Fitting a nanobody to an EthD domain-containing protein

The site on this target, an EthD domain-containing protein, poses a mixed chemical problem. Its strands and helices present aromatic and aliphatic side chains close to aspartates, arginines and polar backbone groups. A binder must cover the greasy surface while replacing the hydrogen bonds that polar groups give up when water leaves.

Target sequence: MYKLVVLLRKNPALSREEFIDRYENGEVQAMLAAAGKPLLYRRSYVVRPVGGHGVDAEPMTEFPFDVITEVGFPDKAASDEWFAKSNVPEVNSIADEIFAADRFLYAFELEEHVTSNGEPCLEERF

Starting nanobody (VHH) sequence: QVQLVETGGGLVQPGGSLRLSCTASGFTVSSSSPTWYRQAPGKQRELVAVINLLTGYENYTDSVRGRFTISRDNTKNMVYLQMNSLKPEDTAVYYCNVPFNTSWGQGTQVTVSS

Structure prediction before any mutation:
Amino acid sequence: MYKLVVLLRKNPALSREEFIDRYENGEVQAMLAAAGKPLLYRRSYVVRPVGGHGVDAEPMTEFPFDVITEVGFPDKAASDEWFAKSNVPEVNSIADEIFAADRFLYAFELEEHVTSNGEPCLEERF
Amino acid sequence: QVQLVETGGGLVQPGGSLRLSCTASGFTVSSSSPTWYRQAPGKQRELVAVINLLTGYENYTDSVRGRFTISRDNTKNMVYLQMNSLKPEDTAVYYCNVPFNTSWGQGTQVTVSS
């Protein structure tokens, strides 16, 4: 599975509850309508940071992300097509309202290794 | 190592236009989300424009939307900011950058006189 993770900040004018509602019921639905279903599409909303230090052992002064979004595809070509299809006014207008302007600055391609129920899983099981 | 050199700033009258350029080395523009920032005297650096790496969507802060256009030339490894209908409020030092790069260029001064 070709997997990306995107770290996103909400529009600070929105409450957490308003953001979750508009992301889940607005922007996500517009994405699916425009581009179709990926193999994996997970939104993990940060409740609170539980720890963290900077690279040079300094404490983080702030935690900048509100949601961790994961998307998975059969290959990179499917990923590229999905994201290209999502570049439409129906998606972008909602995204412009609910996310900070720097959205998608923090995206990572992953090599994933999974243990499930105490057993190692290959990335292909997703 | 990532290096970014901003050019094209200058003094213009309100309503004028400028085109800023960013020469990048140590990374490939097509493999990043190139970003323009600006910093006015006594203010924090703010995002101006970004090209989304995944979708190619161009996003802008509200104060410049419709007036500024970010673009790139992947063959020259360059990023641009076309600034039209310039206002005194646009007076700042302009910087380009990419995610996770903590080293800033010297920037380029844009002054809109009124």

All structures and binding effects described here come from computation rather than measurement. Numbering runs sequentially along each chain and follows no antibody scheme.

At the start, the binder's CDR2 loop supplies most of the interface. Its Leu54 sits among target Leu4, Phe83 and Ala107, while its Thr55 and Tyr57 reach the region from target Phe83 to Asp96. In CDR3, binder Pro99 and Phe100 lie against the target strand running from Leu105 to Phe108. Each design changes the current lead, initially this starting nanobody, and its changes carry forward only if it takes over as lead.

1. With tyrosine in place of Ser33, phenylalanine in place of Tyr57 and aspartate in place of Asn59, the binder is predicted to bind far less tightly. No reliable pose emerges, so any explanation rests on the old contacts. Phenylalanine lacks the hydroxyl with which binder Tyr57 can hydrogen-bond to target Asp96, and the new aspartate may repel that same acid. Tyrosine also adds bulk in CDR1, where serine only grazes target Phe104 and Leu105.

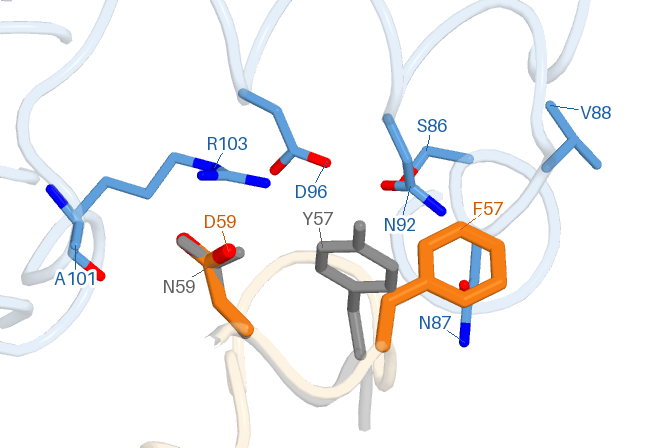
Phenylalanine in place of Tyr57 and aspartate in place of Asn59 are overlaid on the earlier pose, with old side chains gray, new ones orange and target residues, including Asp96 and Ala101, blue. Throughout, dashed lines are the polar contacts of just the one model drawn; the text counts only contacts that most of the models share.

2. If the binder receives glutamine in place of Leu54, phenylalanine in place of Asn59 and tryptophan in place of Phe100, the target is expected to find it a far looser partner. The complex cannot be placed with confidence. Glutamine brings a polar amide to a hydrophobic patch, phenylalanine cannot keep asparagine's hydrogen bond to the backbone of target Ala101, and tryptophan may crowd target Tyr106 and Phe108. Any of these could contribute.

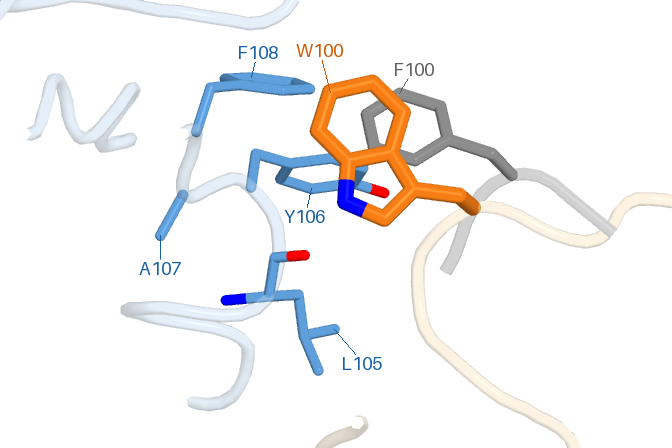
Tryptophan in place of Phe100, overlaid on the earlier pose, beside target Tyr106 and Phe108.

3. If the binder takes isoleucine in place of Leu54 and tyrosine in place of Phe100, its complex is predicted to form far less readily. The pose is uncertain, although both changes look conservative. One moves a branch point and the other adds a hydroxyl to the ring beside target Tyr106 and Phe108, suggesting that at least one site is sensitive to fine detail.

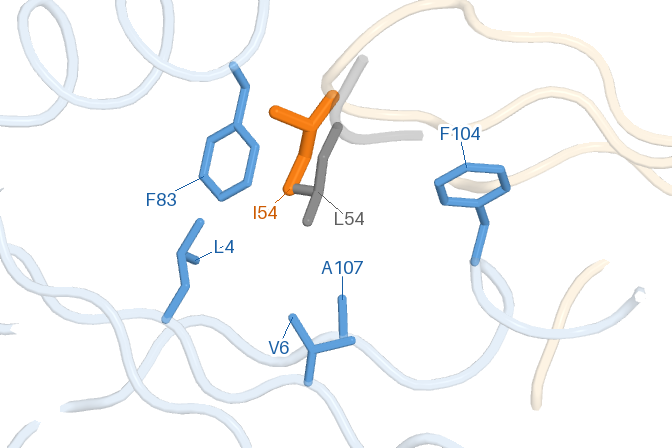
Isoleucine in place of Leu54, with target Leu4, Phe83 and Ala107.

4. With threonine in place of Asn52, arginine in place of Tyr57 and threonine in place of Asn59, predicted binding falls. In the current lead, these CDR2 residues meet target Phe104, Asp96 and Ala101, respectively. Threonine may be too short to stand in for either asparagine, but there is no dependable pose, and the changes cannot be judged separately.

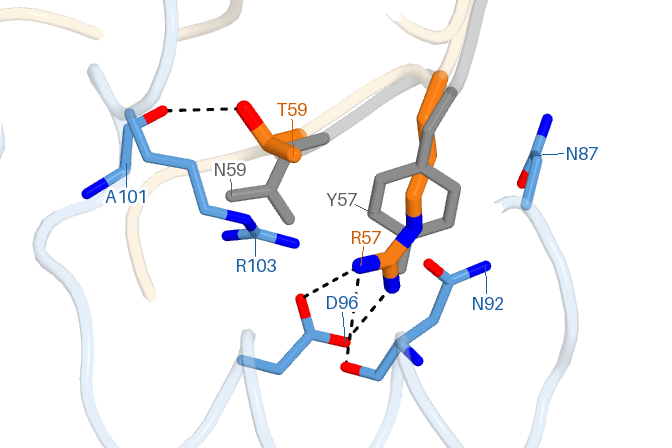
Arginine in place of Tyr57 and threonine in place of Asn59, with target Asp96, Ala101 and Arg103.

5. Given asparagine in place of Thr55, the binder is predicted to bind about as tightly as the current lead. Asparagine preserves the contact with target Phe83 and the backbone hydrogen bond to target Asn87, and also rests against Asn87. Either small polar side chain seems to serve here, and threonine stays.

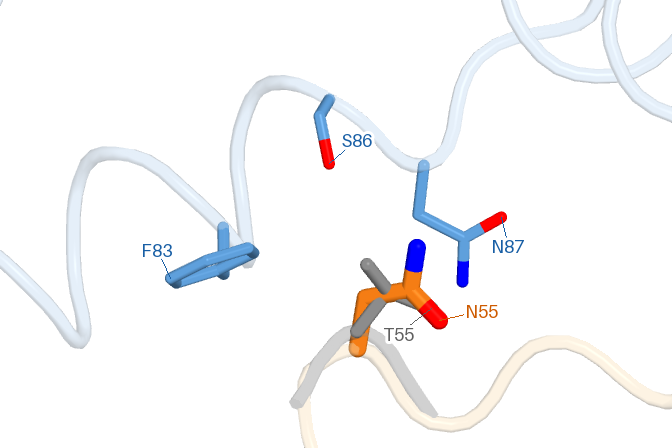
Asparagine in place of Thr55, with target Phe83, Ser86 and Asn87.

6. If isoleucine in place of Leu54 is the only change, the target is expected to find the binder a looser partner. No trustworthy pose results. The two side chains are isomers, so shape is a likelier cause than hydrophobicity. Isoleucine branches next to the backbone, which may spoil the fit among target Leu4, Phe83 and Ala107.

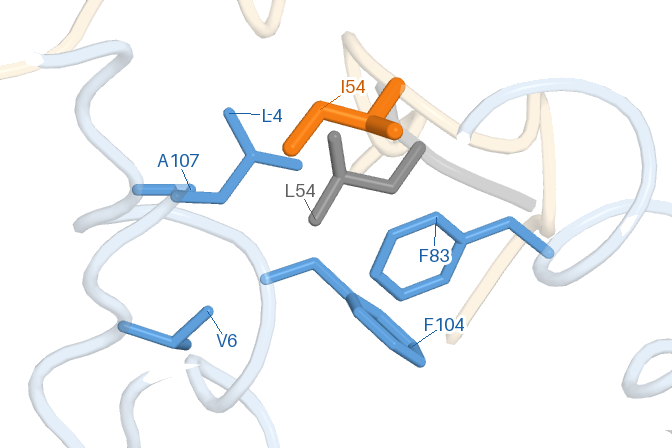
Isoleucine in place of Leu54, with target Leu4, Val6, Phe83 and Ala107.

7. If the binder takes proline in place of Leu53, its complex is predicted to form more readily. Leucine at this CDR2 position has no lasting contact, whereas proline lies against target Phe104. The pose shifts: binder Asn59 trades its hydrogen bond to target Ala101 for one to Asp96, and binder Leu47 and Val50 leave target Asp102 and Leu105. Proline's ring suits an aromatic face and may also stiffen the loop. This becomes the current lead.

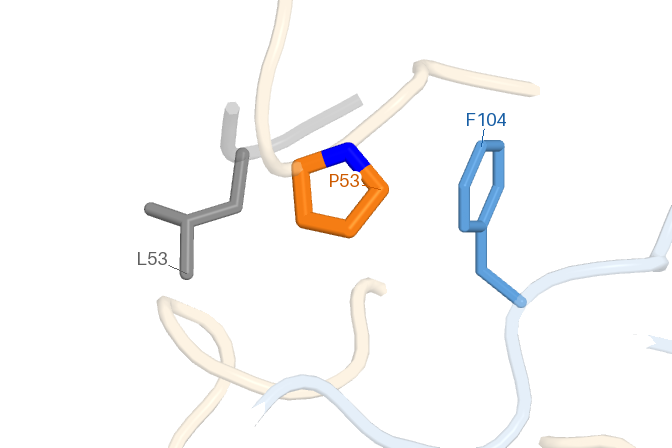
Proline in place of Leu53, with target Phe104.

8. With asparagine in place of Thr55 and threonine in place of Glu58, predicted binding rises. Asparagine keeps the existing contacts and adds a hydrogen bond to target Ser86, while binder Leu54 gains target Val6. Neither residue at binder position 58 touches the target steadily. The new bond, absent in design 5, is a plausible cause, but removing glutamate's charge could also matter. Both changes enter the current lead.

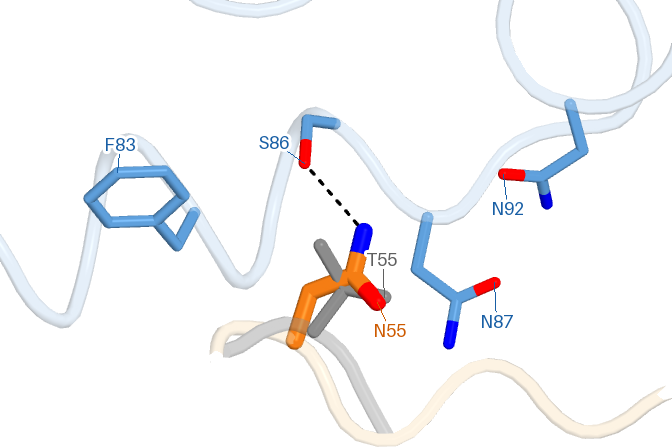
Asparagine in place of Thr55, with target Phe83, Ser86, Asn87 and Asn92.

9. Given alanine in place of Asn55 and asparagine in place of Gly56, the binder is predicted to bind far less tightly. Its position on the target is unresolved. Alanine has no polar side chain to offer target Ser86. Glycine only brushes target Asn87, but may allow a CDR2 turn that larger residues strain.

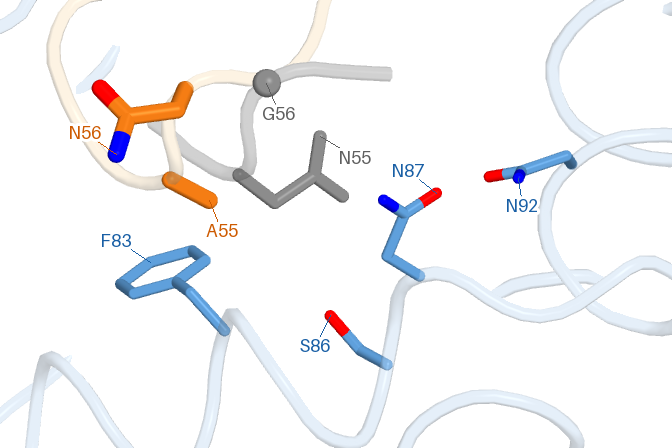
Alanine in place of Asn55 and asparagine in place of Gly56, with target Ser86 and Asn87.

10. If the binder receives serine in place of Asn55 and valine in place of Gly56, the target is expected to find it a far looser partner. Again no pose is credible. Serine may fall short of target Ser86, and valine tolerates few of glycine's backbone angles. As in design 9, the loss of asparagine cannot be separated from the loss of glycine.

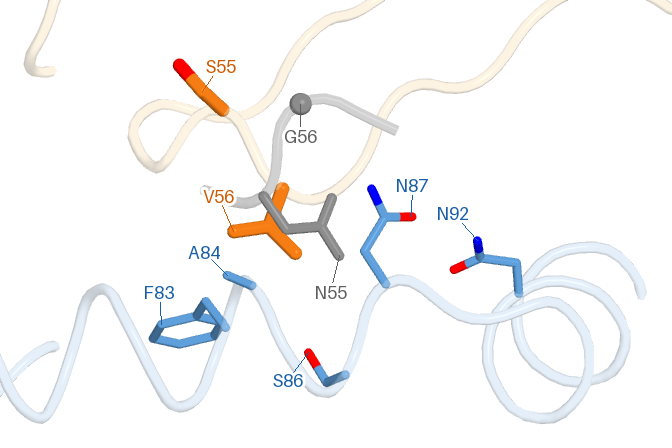
Serine in place of Asn55 and valine in place of Gly56, with target Phe83, Ser86 and Asn87.

11. If the binder takes threonine in place of Ser31, histidine in place of Ser32 and isoleucine in place of Leu54, its complex is predicted to form far less readily. The CDR1 serines hydrogen-bond to the target backbone at Ala107 and Leu105, and their replacements make no stable contact. Isoleucine keeps target Phe83 but loses Val6 and Ala107. In the shifted pose, bonds to target Ser86 and Asp96 also disappear, suggesting that local misfit spreads.

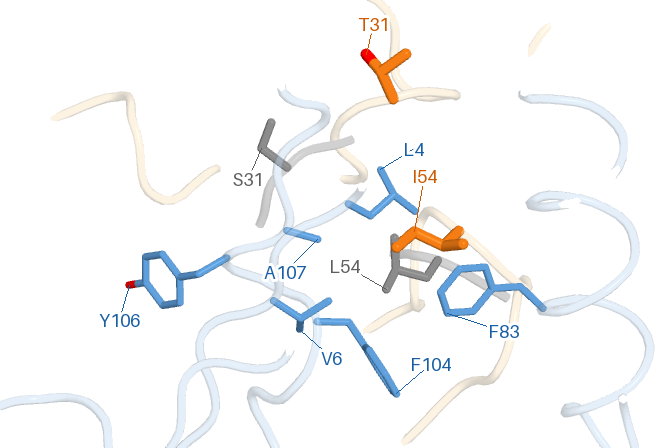
Isoleucine in place of Leu54 and threonine in place of Ser31, with target Val6, Phe83 and Ala107.

12. With aspartate in place of Pro53, predicted binding falls sharply. This position loses target Phe104 and the binder shifts, giving up the hydrogen bonds of its Ser31 and Ser32, although its Phe100 gains target Phe108. A carboxylate is costly to bury against an aromatic ring, and losing proline's rigidity may add to the penalty.

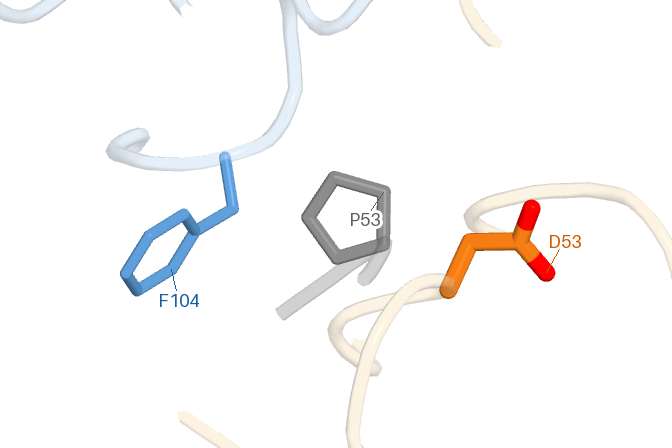
Aspartate in place of Pro53, with target Phe104.

13. Given aspartate in place of Ser31 and threonine in place of Leu54, the binder is predicted to bind far less tightly. There is no convincing pose to inspect. Threonine is smaller and more polar than leucine, probably a poor match for target Val6 and Phe83. Aspartate brings charge to where the binder's backbone pairs with target Ala107.

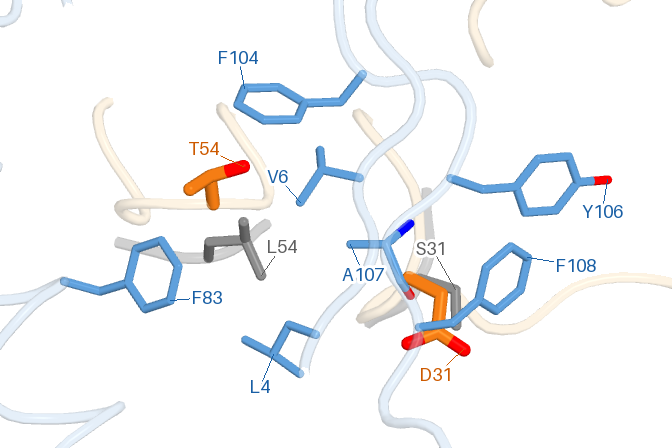
Threonine in place of Leu54 and aspartate in place of Ser31, overlaid on the earlier pose, with target Phe83 and Ala107.

14. If the binder receives tyrosine in place of Ser32 and isoleucine in place of Val50, the target is expected to find it a looser partner. Tyrosine forfeits the hydrogen bond to the backbone of target Leu105 and only skims Phe108. In CDR2, isoleucine reaches target Phe104, but binder Pro53 loses it, and binder Ser31 unpairs from target Ala107. The added bulk apparently fails to repay what is lost.

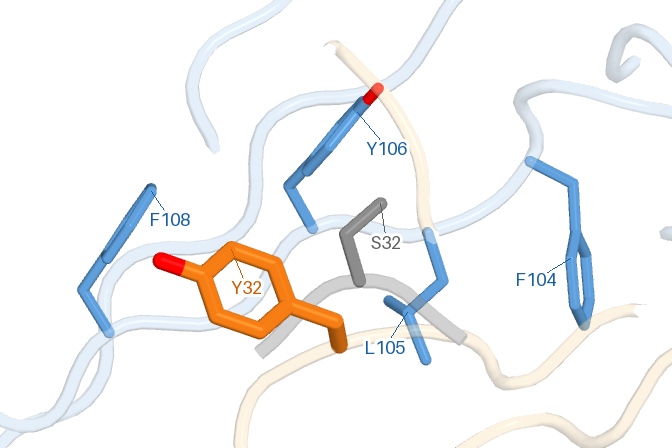
Tyrosine in place of Ser32, with target Leu105, Tyr106 and Phe108.

15. If the binder takes methionine in place of Ser31 and arginine in place of Tyr57, its complex is predicted to form more readily. Where serine pairs with the backbone of target Ala107, methionine lays its flexible nonpolar chain against Phe108. Arginine turns the hydrogen bond with target Asp96 into a salt bridge, although it approaches the like charge of target Arg103. Binder Asn55 loses its hold on target Asn87. Either change could supply the gain, and both enter the current lead.

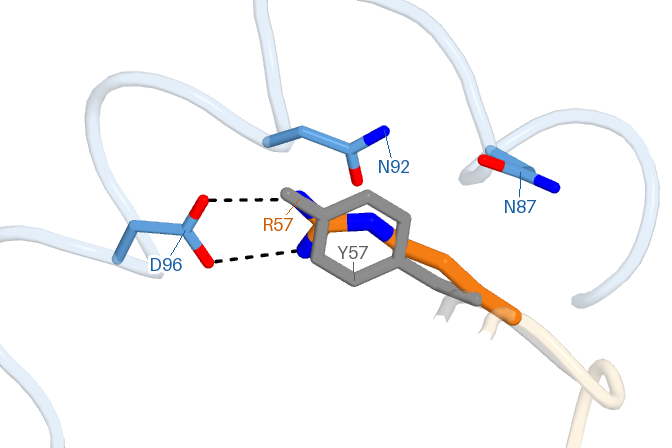
Arginine in place of Tyr57, with target Asn87, Asn92 and Asp96.

16. With methionine in place of Pro34, tyrosine in place of Arg57 and leucine in place of Phe100, predicted binding rises. Tyrosine restores the neutral hydrogen bond to target Asp96 and removes the charge near Arg103. Leucine keeps target Leu105 and exchanges Tyr106 for Arg9 and Pro64. Methionine has no persistent contact, but removing proline may let CDR1 adjust, since binder Ser33 now bonds to the backbone of target Arg103. Binder Asn55 regains target Asn87, while framework Tyr37 and Leu47 lose target Asp102. The changes pass together into the current lead, their separate contributions unknown.

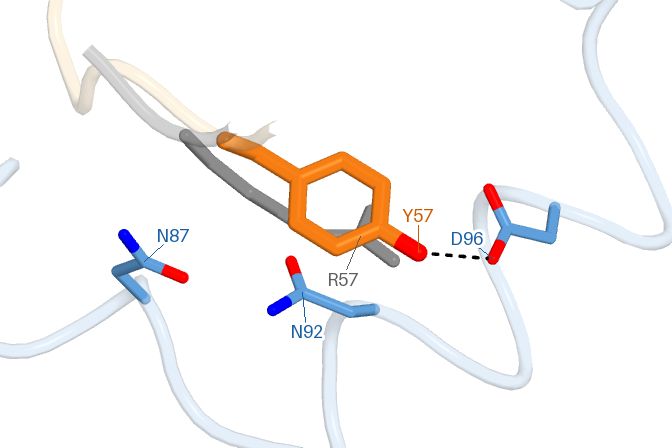
Tyrosine in place of Arg57, with target Asn87, Asn92 and Asp96.

17. Given alanine in place of Leu54 and phenylalanine in place of Leu100, the binder is predicted to bind far less tightly. Alanine still touches target Phe83, though it offers much less nonpolar surface. Phenylalanine trades target Arg9 for Tyr106, and binder Ser33 loses its bond to target Arg103. Other contacts are gained, so the contacts only partly explain so large a drop.

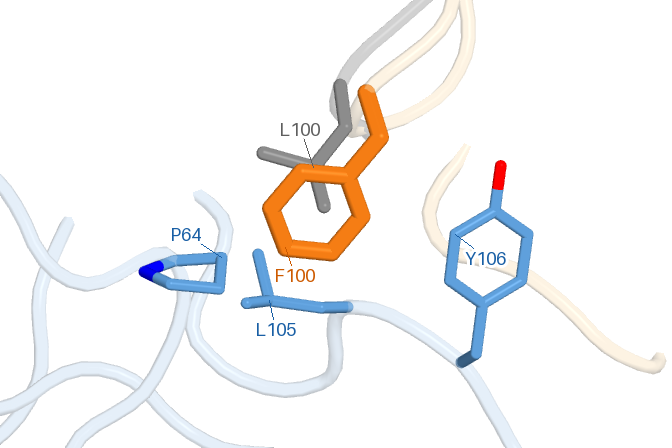
Phenylalanine in place of Leu100, with the old binder overlaid on the new pose, beside target Pro64, Leu105 and Tyr106.

18. If the binder receives valine in place of Ser32, methionine in place of Asn55 and lysine in place of Asn59, the target is expected to find it a far looser partner. Valine touches target Leu105 and Tyr106 but loses serine's hydrogen bond. Methionine keeps target Phe83 while dropping the bonds to Ser86 and Asn87. Lysine forms a salt bridge with target Asp96, which apparently cannot offset these losses.

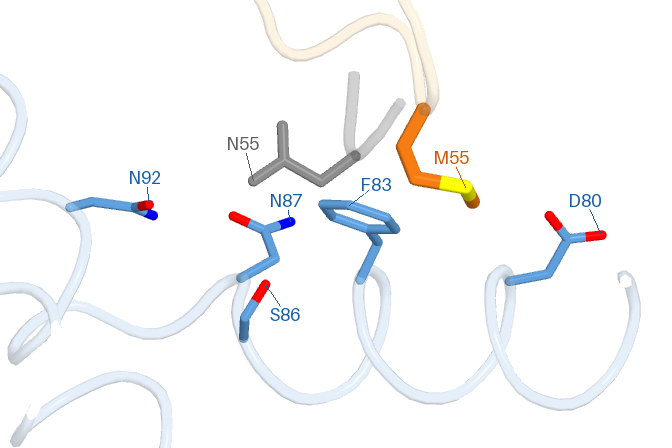
Methionine in place of Asn55, with target Phe83, Ser86 and Asn87.

Design 16 is the best overall, with a confidently modelled interface and far better predicted binding than the start. It differs from the starting nanobody by carrying Met31, Met34, Pro53, Asn55, Thr58 and Leu100.

Final sequence: QVQLVETGGGLVQPGGSLRLSCTASGFTVSMSSMTWYRQAPGKQRELVAVINPLNGYTNYTDSVRGRFTISRDNTKNMVYLQMNSLKPEDTAVYYCNVPLNTSWGQGTQVTVSS

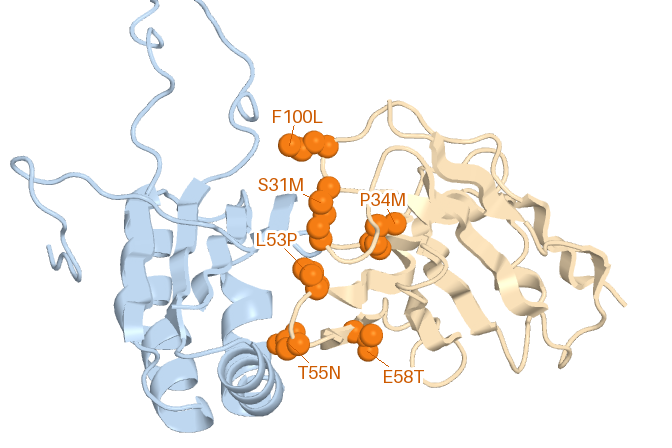
The whole final complex, with the target pale blue, the binder pale orange and side chains that differ from the start as orange spheres.

The predictions favor a binder that combines closely fitted nonpolar side chains with neutral hydrogen bonds. In CDR2, that means Pro53 against target Phe104 and Leu54 against target Phe83. Beside them, binder Asn55 bonds to target Ser86 and Asn87, and binder Tyr57 and Asn59 bond to target Asp96. Arginine at binder position 57 also appears in an improved design, so that position seems to allow some choice.

Along the target strand and its adjoining loop, the predictions favor small polar residues at binder positions 32 and 33, where serines reach the target backbone. Flanking them are binder Met31, against target Tyr106 and Phe108, and binder Pro99 and Leu100, against target Leu105. Support for Met31 and Leu100 comes only from combined changes.

The clearest things to avoid are aspartate at binder position 53 and isoleucine at 54, each of which lowers predicted binding on its own. Every other design that replaces binder Leu54 also fares worse, as do those replacing Ser32, Gly56 or Asn59, although accompanying changes may share the blame.